The target is the endoribonuclease YbeY from Acidobacteriota.

Target sequence: MGRRSGRVIALETTLLNRQRKVAIDRTALERFLGRLTRHVPPGTANAWSVCLVSDRRIRQLNREFRCTDRVTDVLSFSGDGEPDPDGNLYLGDVVISASSAKREAGLHGHSLRKELQTLVLHGYLHLLGYDHETDDGCMMRLQRRLQRELIDAGAEQ

Starting minibinder sequence: MTEKERKIKERLKELLERKGLTLEDFKEEVRKIAEEYGVKAGYFSMVVPEKDESLLRLGEENENLEVTPLKDGKVRVSLFRLEEDE

Computed backbone of the complex, before any changes:
């Protein structure tokens, strides 16, 4: 956003939609990605991606890597911490099943938009190094706060 | 990142920089890398120049490979698995 910080200017957030079964409001989700990274900057990283996939694809990835978030159908693949030759650091990939998100939205009484934003938030915190399995509840407290600030209420207007 | 992972990443980068890379060539070379280093699964992400359309086509054809166009004539390639199933 700003021209005064090279890290902010260089931040590349990519949204890929690799499934066609569920209609996606791309603009709303991209706007959320911007709000999220401005609110919780990715530190020294200057790129990351969110990829929307099918149930088949995420089950395949989950089986192969066993890097499951057993709460949701989201997977996070952290970058290796090594800059590319241009000095850019890649935070990683967040992979989400759009169909699973739609089912969970229905079960929770949420819109698909809110469910996708929640899954993105969760995956992003994992890319930042939070781990709700080992951190004394720190990640979940942070996630709940950010959900209130960025997802649940007037932040969406 | 371990030294082994760094060497694998450099080998993958060299492979992905080839012009006219086919799915069969890619699968064979990745199999060789996996065998040489004794690694079955791994996540690797890197930026390479977009030399022709072969990488984008490869990403569409191979579920273990995501290819994302970037600004300035580059692509990001994310590989989610080195070893092919038997």
């Amino acid at each position: 956003m700003g021209r005064r910080s090279g890290r902010v200017i260089a931040l590349e957030t990519t949204l890929l939609n690799r499934q066609r079964k569920v209609a996606i409001d791309r603009t709303a989700l991209e706007r959320f990605l911007g709000r999220l990274t401005r609110h919780v900057p990715p530190g020294t990283a200057n790129a990351w991606s969110v990829c929307l996939v099918s149930d088949r694809r995420i089950r395949q990835l989950n089986r192969e890597f066993r890097c499951t978030d057993r709460v949701t159908d989201v997977l996070s693949f952290s970058g290796d911490g090594e800059p590319d030759p241009d000095g850019n650091l890649y935070l990683g990939d967040v992979v989400i099943s759009a169909s699973s998100a739609k089912r969970e939205a229905g079960l929770h009484g949420h819109s698909l938009r809110k469910e996708l934003q929640t899954l993105v938030l969760h995956g992003y915190l994992h890319l930042l190094g939070y781990d709700h399995e080992t951190d004394d509840g720190c990640m979940m407290r942070l996630q709940r706060r950010l959900q209130r600030e960025l997802i649940d209420a007037g932040a969406e207007q | 990142m371990t030294e082994k992972e760094r060497k694998i990443k450099e080998r993958l980068k060299e492979l992905l920089e080839r012009k006219g890379l086919t799915l069969e060539d890619f699968k064979e070379e990745v199999r060789k890398i996996a065998e040489e280093y004794g690694v079955k699964a791994g996540y690797f992400s890197m930026v390479v120049p977009e030399k022709d359309e072969s990488l984008l086509r490869l990403g569409e054809e191979n579920e273990n490979l995501e290819v994302t166009p970037l600004k300035d004539g580059k692509v990001r390639v994310s590989l989610f698995r080195l070893e092919e199933d038997e």

All structures and binding outcomes described here are computed predictions, and none comes from an assay.

## Variant 1: K13E/E63L

For binding to the target, K13E/E63L is predicted to be strongly detrimental. In the starting design, binder K13 sits in the first helix and only grazes target P85, while binder E63, in a loop, forms a backbone hydrogen bond with target R57. The variant cannot be placed reliably on the target, so there are no new contacts to compare.

K13E reverses a charge near a target loop rich in aspartates, and E63L removes an acid beside an arginine. Either could be costly, but the pair does not tell us which. The starting design remains the current lead.

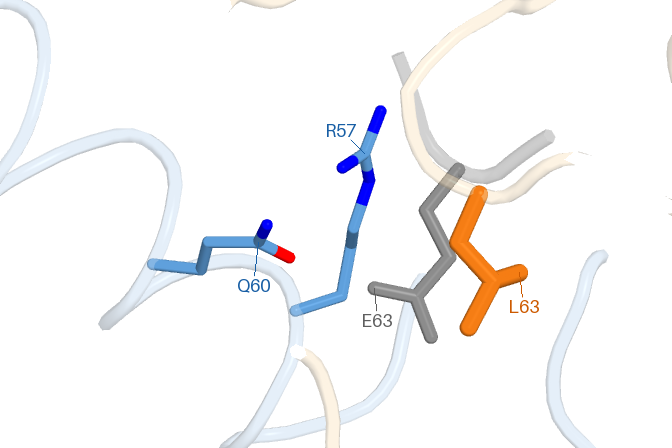
E63L near target R57 and Q60, with the variant laid onto the earlier pose; in the close-ups, old side chains are gray, new ones orange and target residues blue. The close-ups each come from a single predicted structure, whose polar contacts are dashed; only those that persist from model to model count as bonds in the text.

## Variant 2: E63P/T68S

If the current lead is edited by E63P/T68S, it is expected to bind much less strongly. Binder T68, on the second strand, rests against target T14 and L16, and serine lacks the methyl group that can help fill such a contact. Proline at binder position 63 restricts the backbone and removes its amide hydrogen, in the very loop that hydrogen-bonds to target R57.

Both are plausible liabilities, but no dependable complex emerges to distinguish them. Neither change is kept.

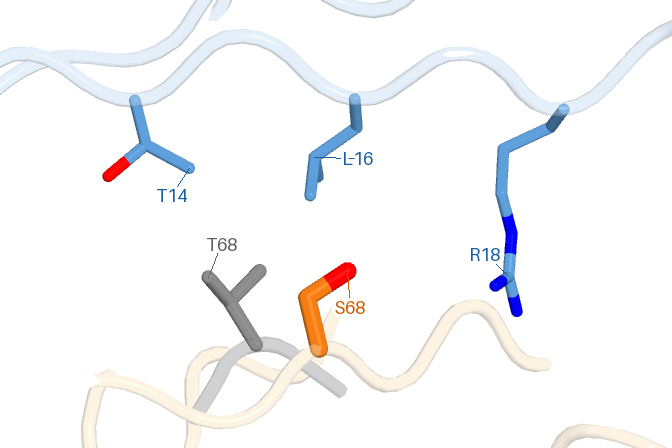
T68S with target T14, L16 and R18.

## Variant 3: A41I/R76Y

With A41I/R76Y, predicted binding moves sharply downward. Binder A41 is a loop residue with no lasting target contact, whereas binder R76, on the third strand, lies against target Y90.

A tyrosine might seem a natural partner for another tyrosine, but its rigid ring cannot bend around a neighbor as an arginine chain can. Isoleucine also adds bulk to the loop. The variant has no well-defined binding mode, so these remain guesses, and the current lead stands.

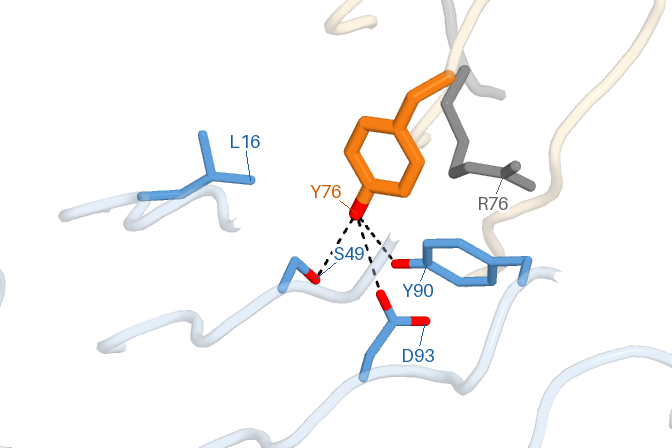
R76Y with target L16, S49, Y90 and D93.

## Variant 4: E66D/F80N

For target binding, E66D/F80N is computed to be highly unfavorable. Binder E66, on the second strand, lies along target R18 and forms a salt bridge with it. Binder F80, in a loop, nestles against target L61, F65 and F77.

Aspartate keeps the charge but shortens the reach, while asparagine offers a small polar amide to a hydrophobic patch. Losing the ring seems the more likely problem, although this pair cannot establish that. The variant finds no convincing position on the target and is dropped.

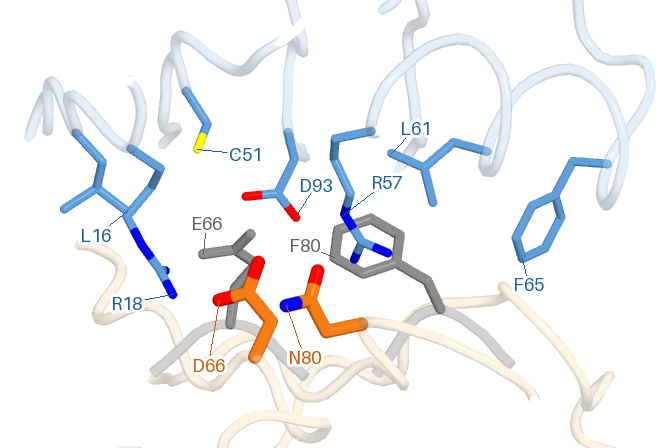
E66D/F80N laid onto the earlier pose, with target residues including R18, L61 and F65.

## Variant 5: S45D

If the binder carries S45D alone, it is predicted to bind far more weakly. Binder S45, on the first strand, sits against target Y90. With aspartate there, the complex can no longer be modelled with confidence.

Here a single change accounts for the result. A likely explanation is that a carboxylate is costly to shield from water beside an aromatic ring, especially with the acidic target D93 nearby. The current lead keeps its small, neutral serine.

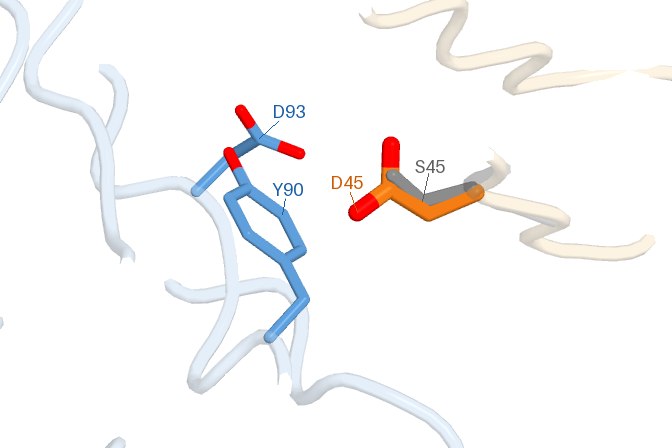
S45D laid onto the earlier pose, with target Y90 and D93.

## Variant 6: R6H/R81V

R6H/R81V leaves predicted binding about level. Binder R6, in the first helix, forms a salt bridge with target E82, and binder R81, in a loop, forms one with target E64. Neither replacement keeps a steady hold on the target.

The binder also shifts. Its A41 now meets target Q60 and E64, and its N64 hydrogen-bonds to target R57. Meanwhile, binder S45, E63 and T68 lose their contacts with target Y90, R57 and L16, respectively. The two salt bridges appear dispensable, perhaps because the new contacts compensate. With no clear gain, the changes are not carried forward.

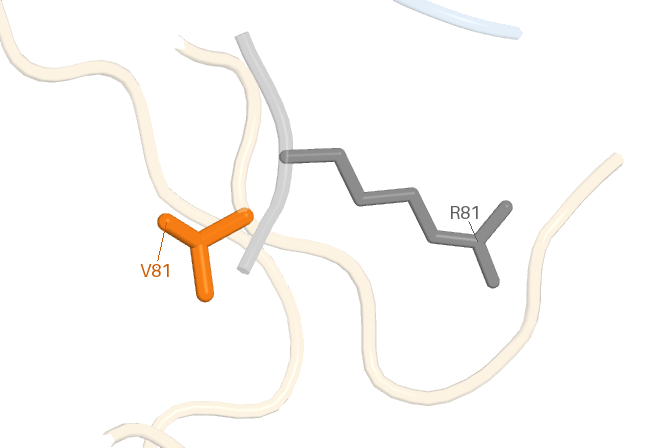
R81V, with the old binder laid onto the new pose and no target residue close enough to draw.

## Variant 7: E66R/T68V

For binding to the target, E66R/T68V is predicted to be beneficial. Binder position 66 gives up its salt bridge with target R18, and the new arginine brings a positive charge close to target R18 and R57. However, its long chain now touches target L16 and C51 as well as R18. Binder V68 keeps threonine's contacts with target T14 and L16, with a methyl in place of the hydroxyl.

Elsewhere, binder N64 gains a hydrogen bond to target R57, and binder F80 adds contacts with target D93 and V95. Better nonpolar packing may outweigh the charge repulsion, though neither change can take the credit alone. This variant becomes the current lead.

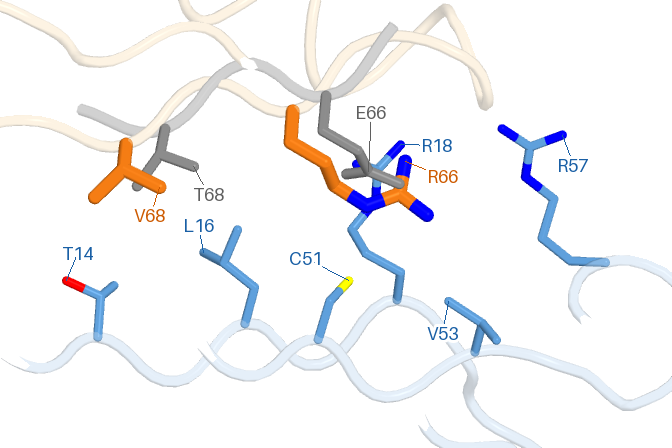
E66R/T68V with target T14, L16, R18, C51, V53 and R57.

## Variant 8: Y43F/F80L

If the new lead is edited by Y43F/F80L, it is expected to bind much less well. Binder Y43, in a loop, contacts target F65, F77, S78 and D93, and hydrogen-bonds to D93. Binder F80 covers target L61, F77, D93 and V95.

The changes look conservative, yet phenylalanine lacks tyrosine's hydrogen-bonding hydroxyl, and leucine lacks the broad, flat face of a ring. No trustworthy pose remains. This region may need particular shapes and polar groups as well as hydrophobicity, although the two effects are not separated. Both changes are discarded.

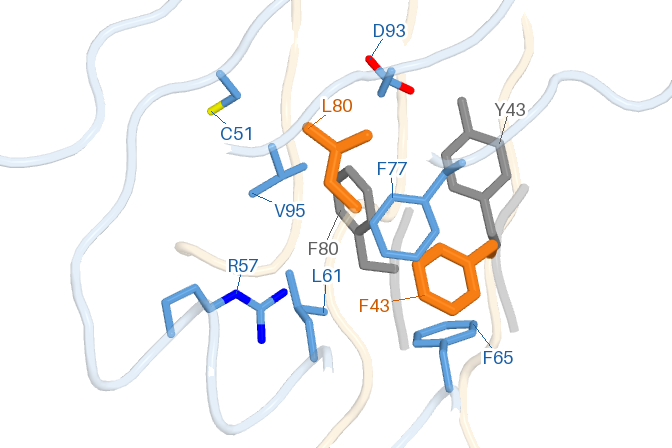
Y43F/F80L laid onto the earlier pose, with target residues including L61, F65, F77, D93 and V95.

## Variant 9: R66M/R76V

With R66M/R76V, the predicted direction of binding is upward. Binder M66 keeps the contacts with target L16 and C51, leaves R18 and reaches D93. Methionine supplies a long, flexible chain without placing a positive charge beside target R18 and R57, which plausibly suits this site better.

Binder V76 still touches target Y90 but gives up the salt bridge that R76 makes with target D84 in the current lead. Binder Y43 gains a hydrogen bond to the backbone of target F77, binder V47 meets target N88, and binder E63 gains a backbone hydrogen bond with target R18. Binder V68 loses touch with target L16. The gain belongs to the pair, and both changes pass into the current lead.

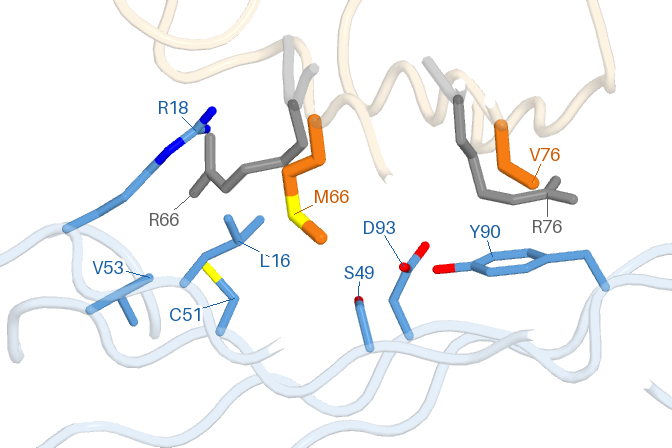
R66M/R76V with target residues including L16, R18, C51, Y90 and D93.

## Variant 10: V68W

For target binding, V68W is computed to be favorable. In the current lead, binder V68 reaches only target T14. Tryptophan spreads across target E12, T13, T14, L16, A47, S49 and Y90. The short side chains of threonine, alanine and serine probably leave room on these target strands for a large, flat indole, covering surface that valine cannot reach.

Nearby, binder L70 moves from target N88 to E12, and binder K71 trades its salt bridge with target E12 for packing and a backbone hydrogen bond. Binder E63 loses its backbone bond to target R18. Because only one residue changes, the improvement can be assigned to W68, which joins the current lead.

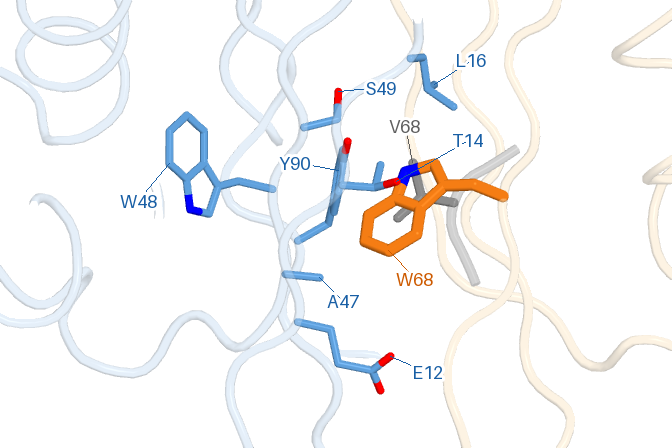
V68W with target E12, T14, L16, A47, W48, S49 and Y90.

## Variant 11: K40Y

If the binder is edited by K40Y, it is predicted to bind far less strongly. Neither lysine nor tyrosine at this loop position makes a persistent target contact, and the only loss at the interface is between binder W68 and target T13. The contacts do not explain so large a decline. The current lead retains K40.

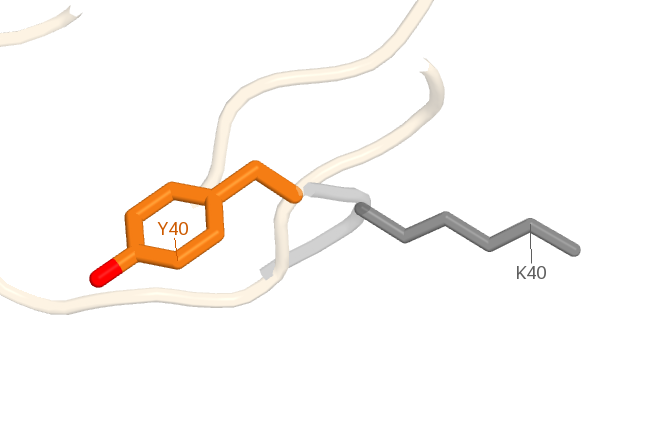
K40Y, with no target residue close enough to draw.

## Variant 12: S78Y/F80Y

S78Y/F80Y sends predicted binding steeply downward. Binder S78, on the third strand, hydrogen-bonds to target D93, next to where binder F80 settles against target L61, F77 and V95.

Tyrosine retains a hydroxyl at position 78 but carries it much farther out, on a bulky ring. At position 80 it adds a polar tip to a largely hydrophobic contact. Crowding or a poorly satisfied hydroxyl could explain why the variant has no reliable pose. Neither change is adopted.

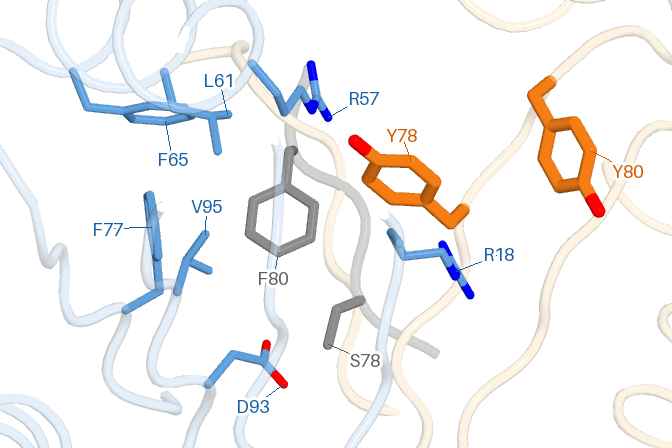
S78Y/F80Y laid onto the earlier pose, with target residues including L61, F65, F77, D93 and V95.

## Variant 13: K40Y/V47L

For binding to the target, K40Y/V47L is predicted to be very harmful. Binder V47, on the first strand, touches target D84 and N88, and the longer leucine might fit poorly against that loop. The variant yields no credible complex in which to check this.

Since K40Y alone already causes a large predicted loss, we learn little about V47L itself. The current lead is unchanged.

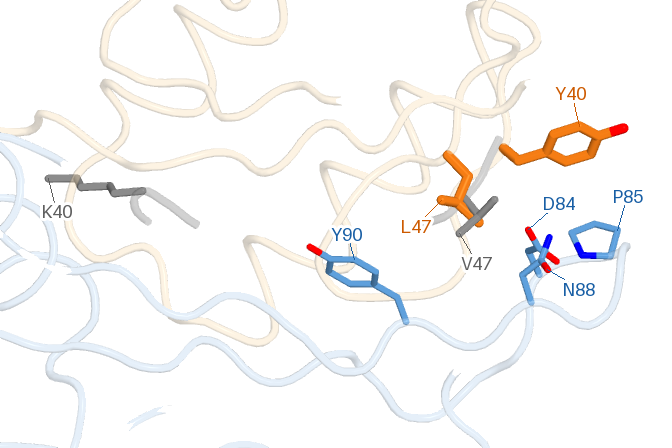
K40Y/V47L with target D84, P85, N88 and Y90.

## Variant 14: Y43L

If the current lead takes Y43L, it is expected to bind much more weakly. Binder Y43 lies against target F65, F77 and D93, with hydrogen bonds to D93 and the backbone of F77. Leucine has neither the aromatic ring nor the hydroxyl, and its placement on the target becomes uncertain along with that of the whole binder.

This single change shows that Y43 matters to the prediction, though not whether its ring or its hydroxyl matters more. Y43 stays.

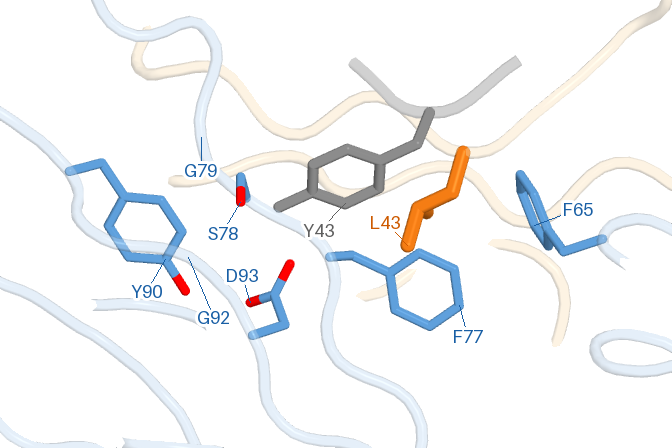
Y43L with target residues including F65, F77, S78 and D93.

## Variant 15: M66E/W68T

With M66E/W68T, predicted binding falls sharply, and no dependable pose is found. Glutamate puts a charge where binder M66 meets target L16, C51 and D93, while threonine is too small to span the surface under binder W68.

These changes restore the starting residues, so the variant differs from the starting design only by R76V. That suggests V76 is not an advantage in itself and may rely on the packing at binder positions 66 and 68. The current lead is retained.

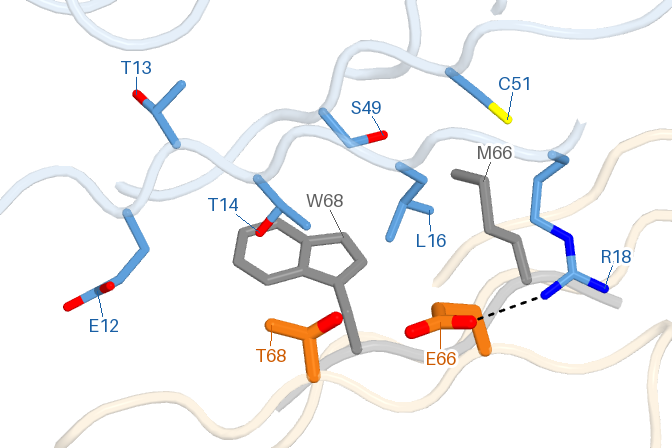
M66E/W68T with target residues including E12, T14, L16, R18, S49 and C51.

## What this target wants from a binder

The best design overall is variant 10, which carries E66M/T68W/R76V relative to the start. It is predicted to bind far better than the starting design, with a confidently modelled interface.

Final sequence: MTEKERKIKERLKELLERKGLTLEDFKEEVRKIAEEYGVKAGYFSMVVPEKDESLLRLGEENENLMVWPLKDGKVVVSLFRLEEDE

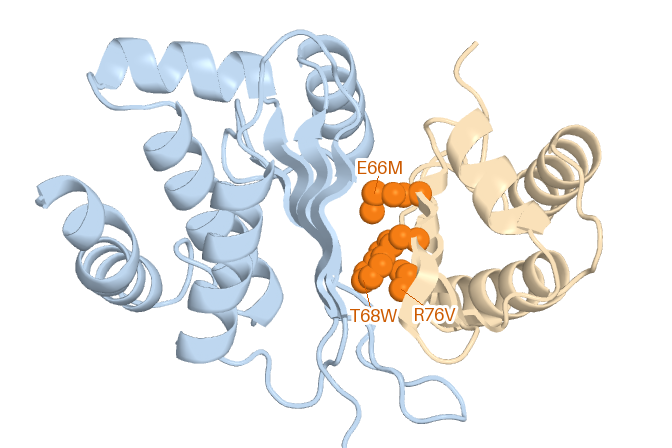
The whole final complex, with the target pale blue, the binder pale orange and the side chains that differ from the start as orange spheres.

The predictions favor broad, uncharged packing against the target's strands. At binder position 68, that means a large aromatic reaching from target T14 and L16 to S49 and Y90. At position 66, they favor a flexible, nonpolar chain against target L16 and C51, with valine at position 76 accepted in that setting.

They also favor keeping binder Y43, which combines aromatic packing with hydrogen bonds to target D93 and F77, and binder F80, which covers target L61, F77 and V95. The evidence for F80 comes only from paired changes. Small, neutral serines suit binder position 45, beside target Y90, and probably position 78, beside target D93.

The predictions disfavor an acid at binder position 45, leucine at 43 and tyrosine at 40, even though position 40 has no steady target contact. Salt bridges appear more negotiable, since those made by binder R6, R81, E66 and R76 can be given up in certain combinations without a predicted loss of binding.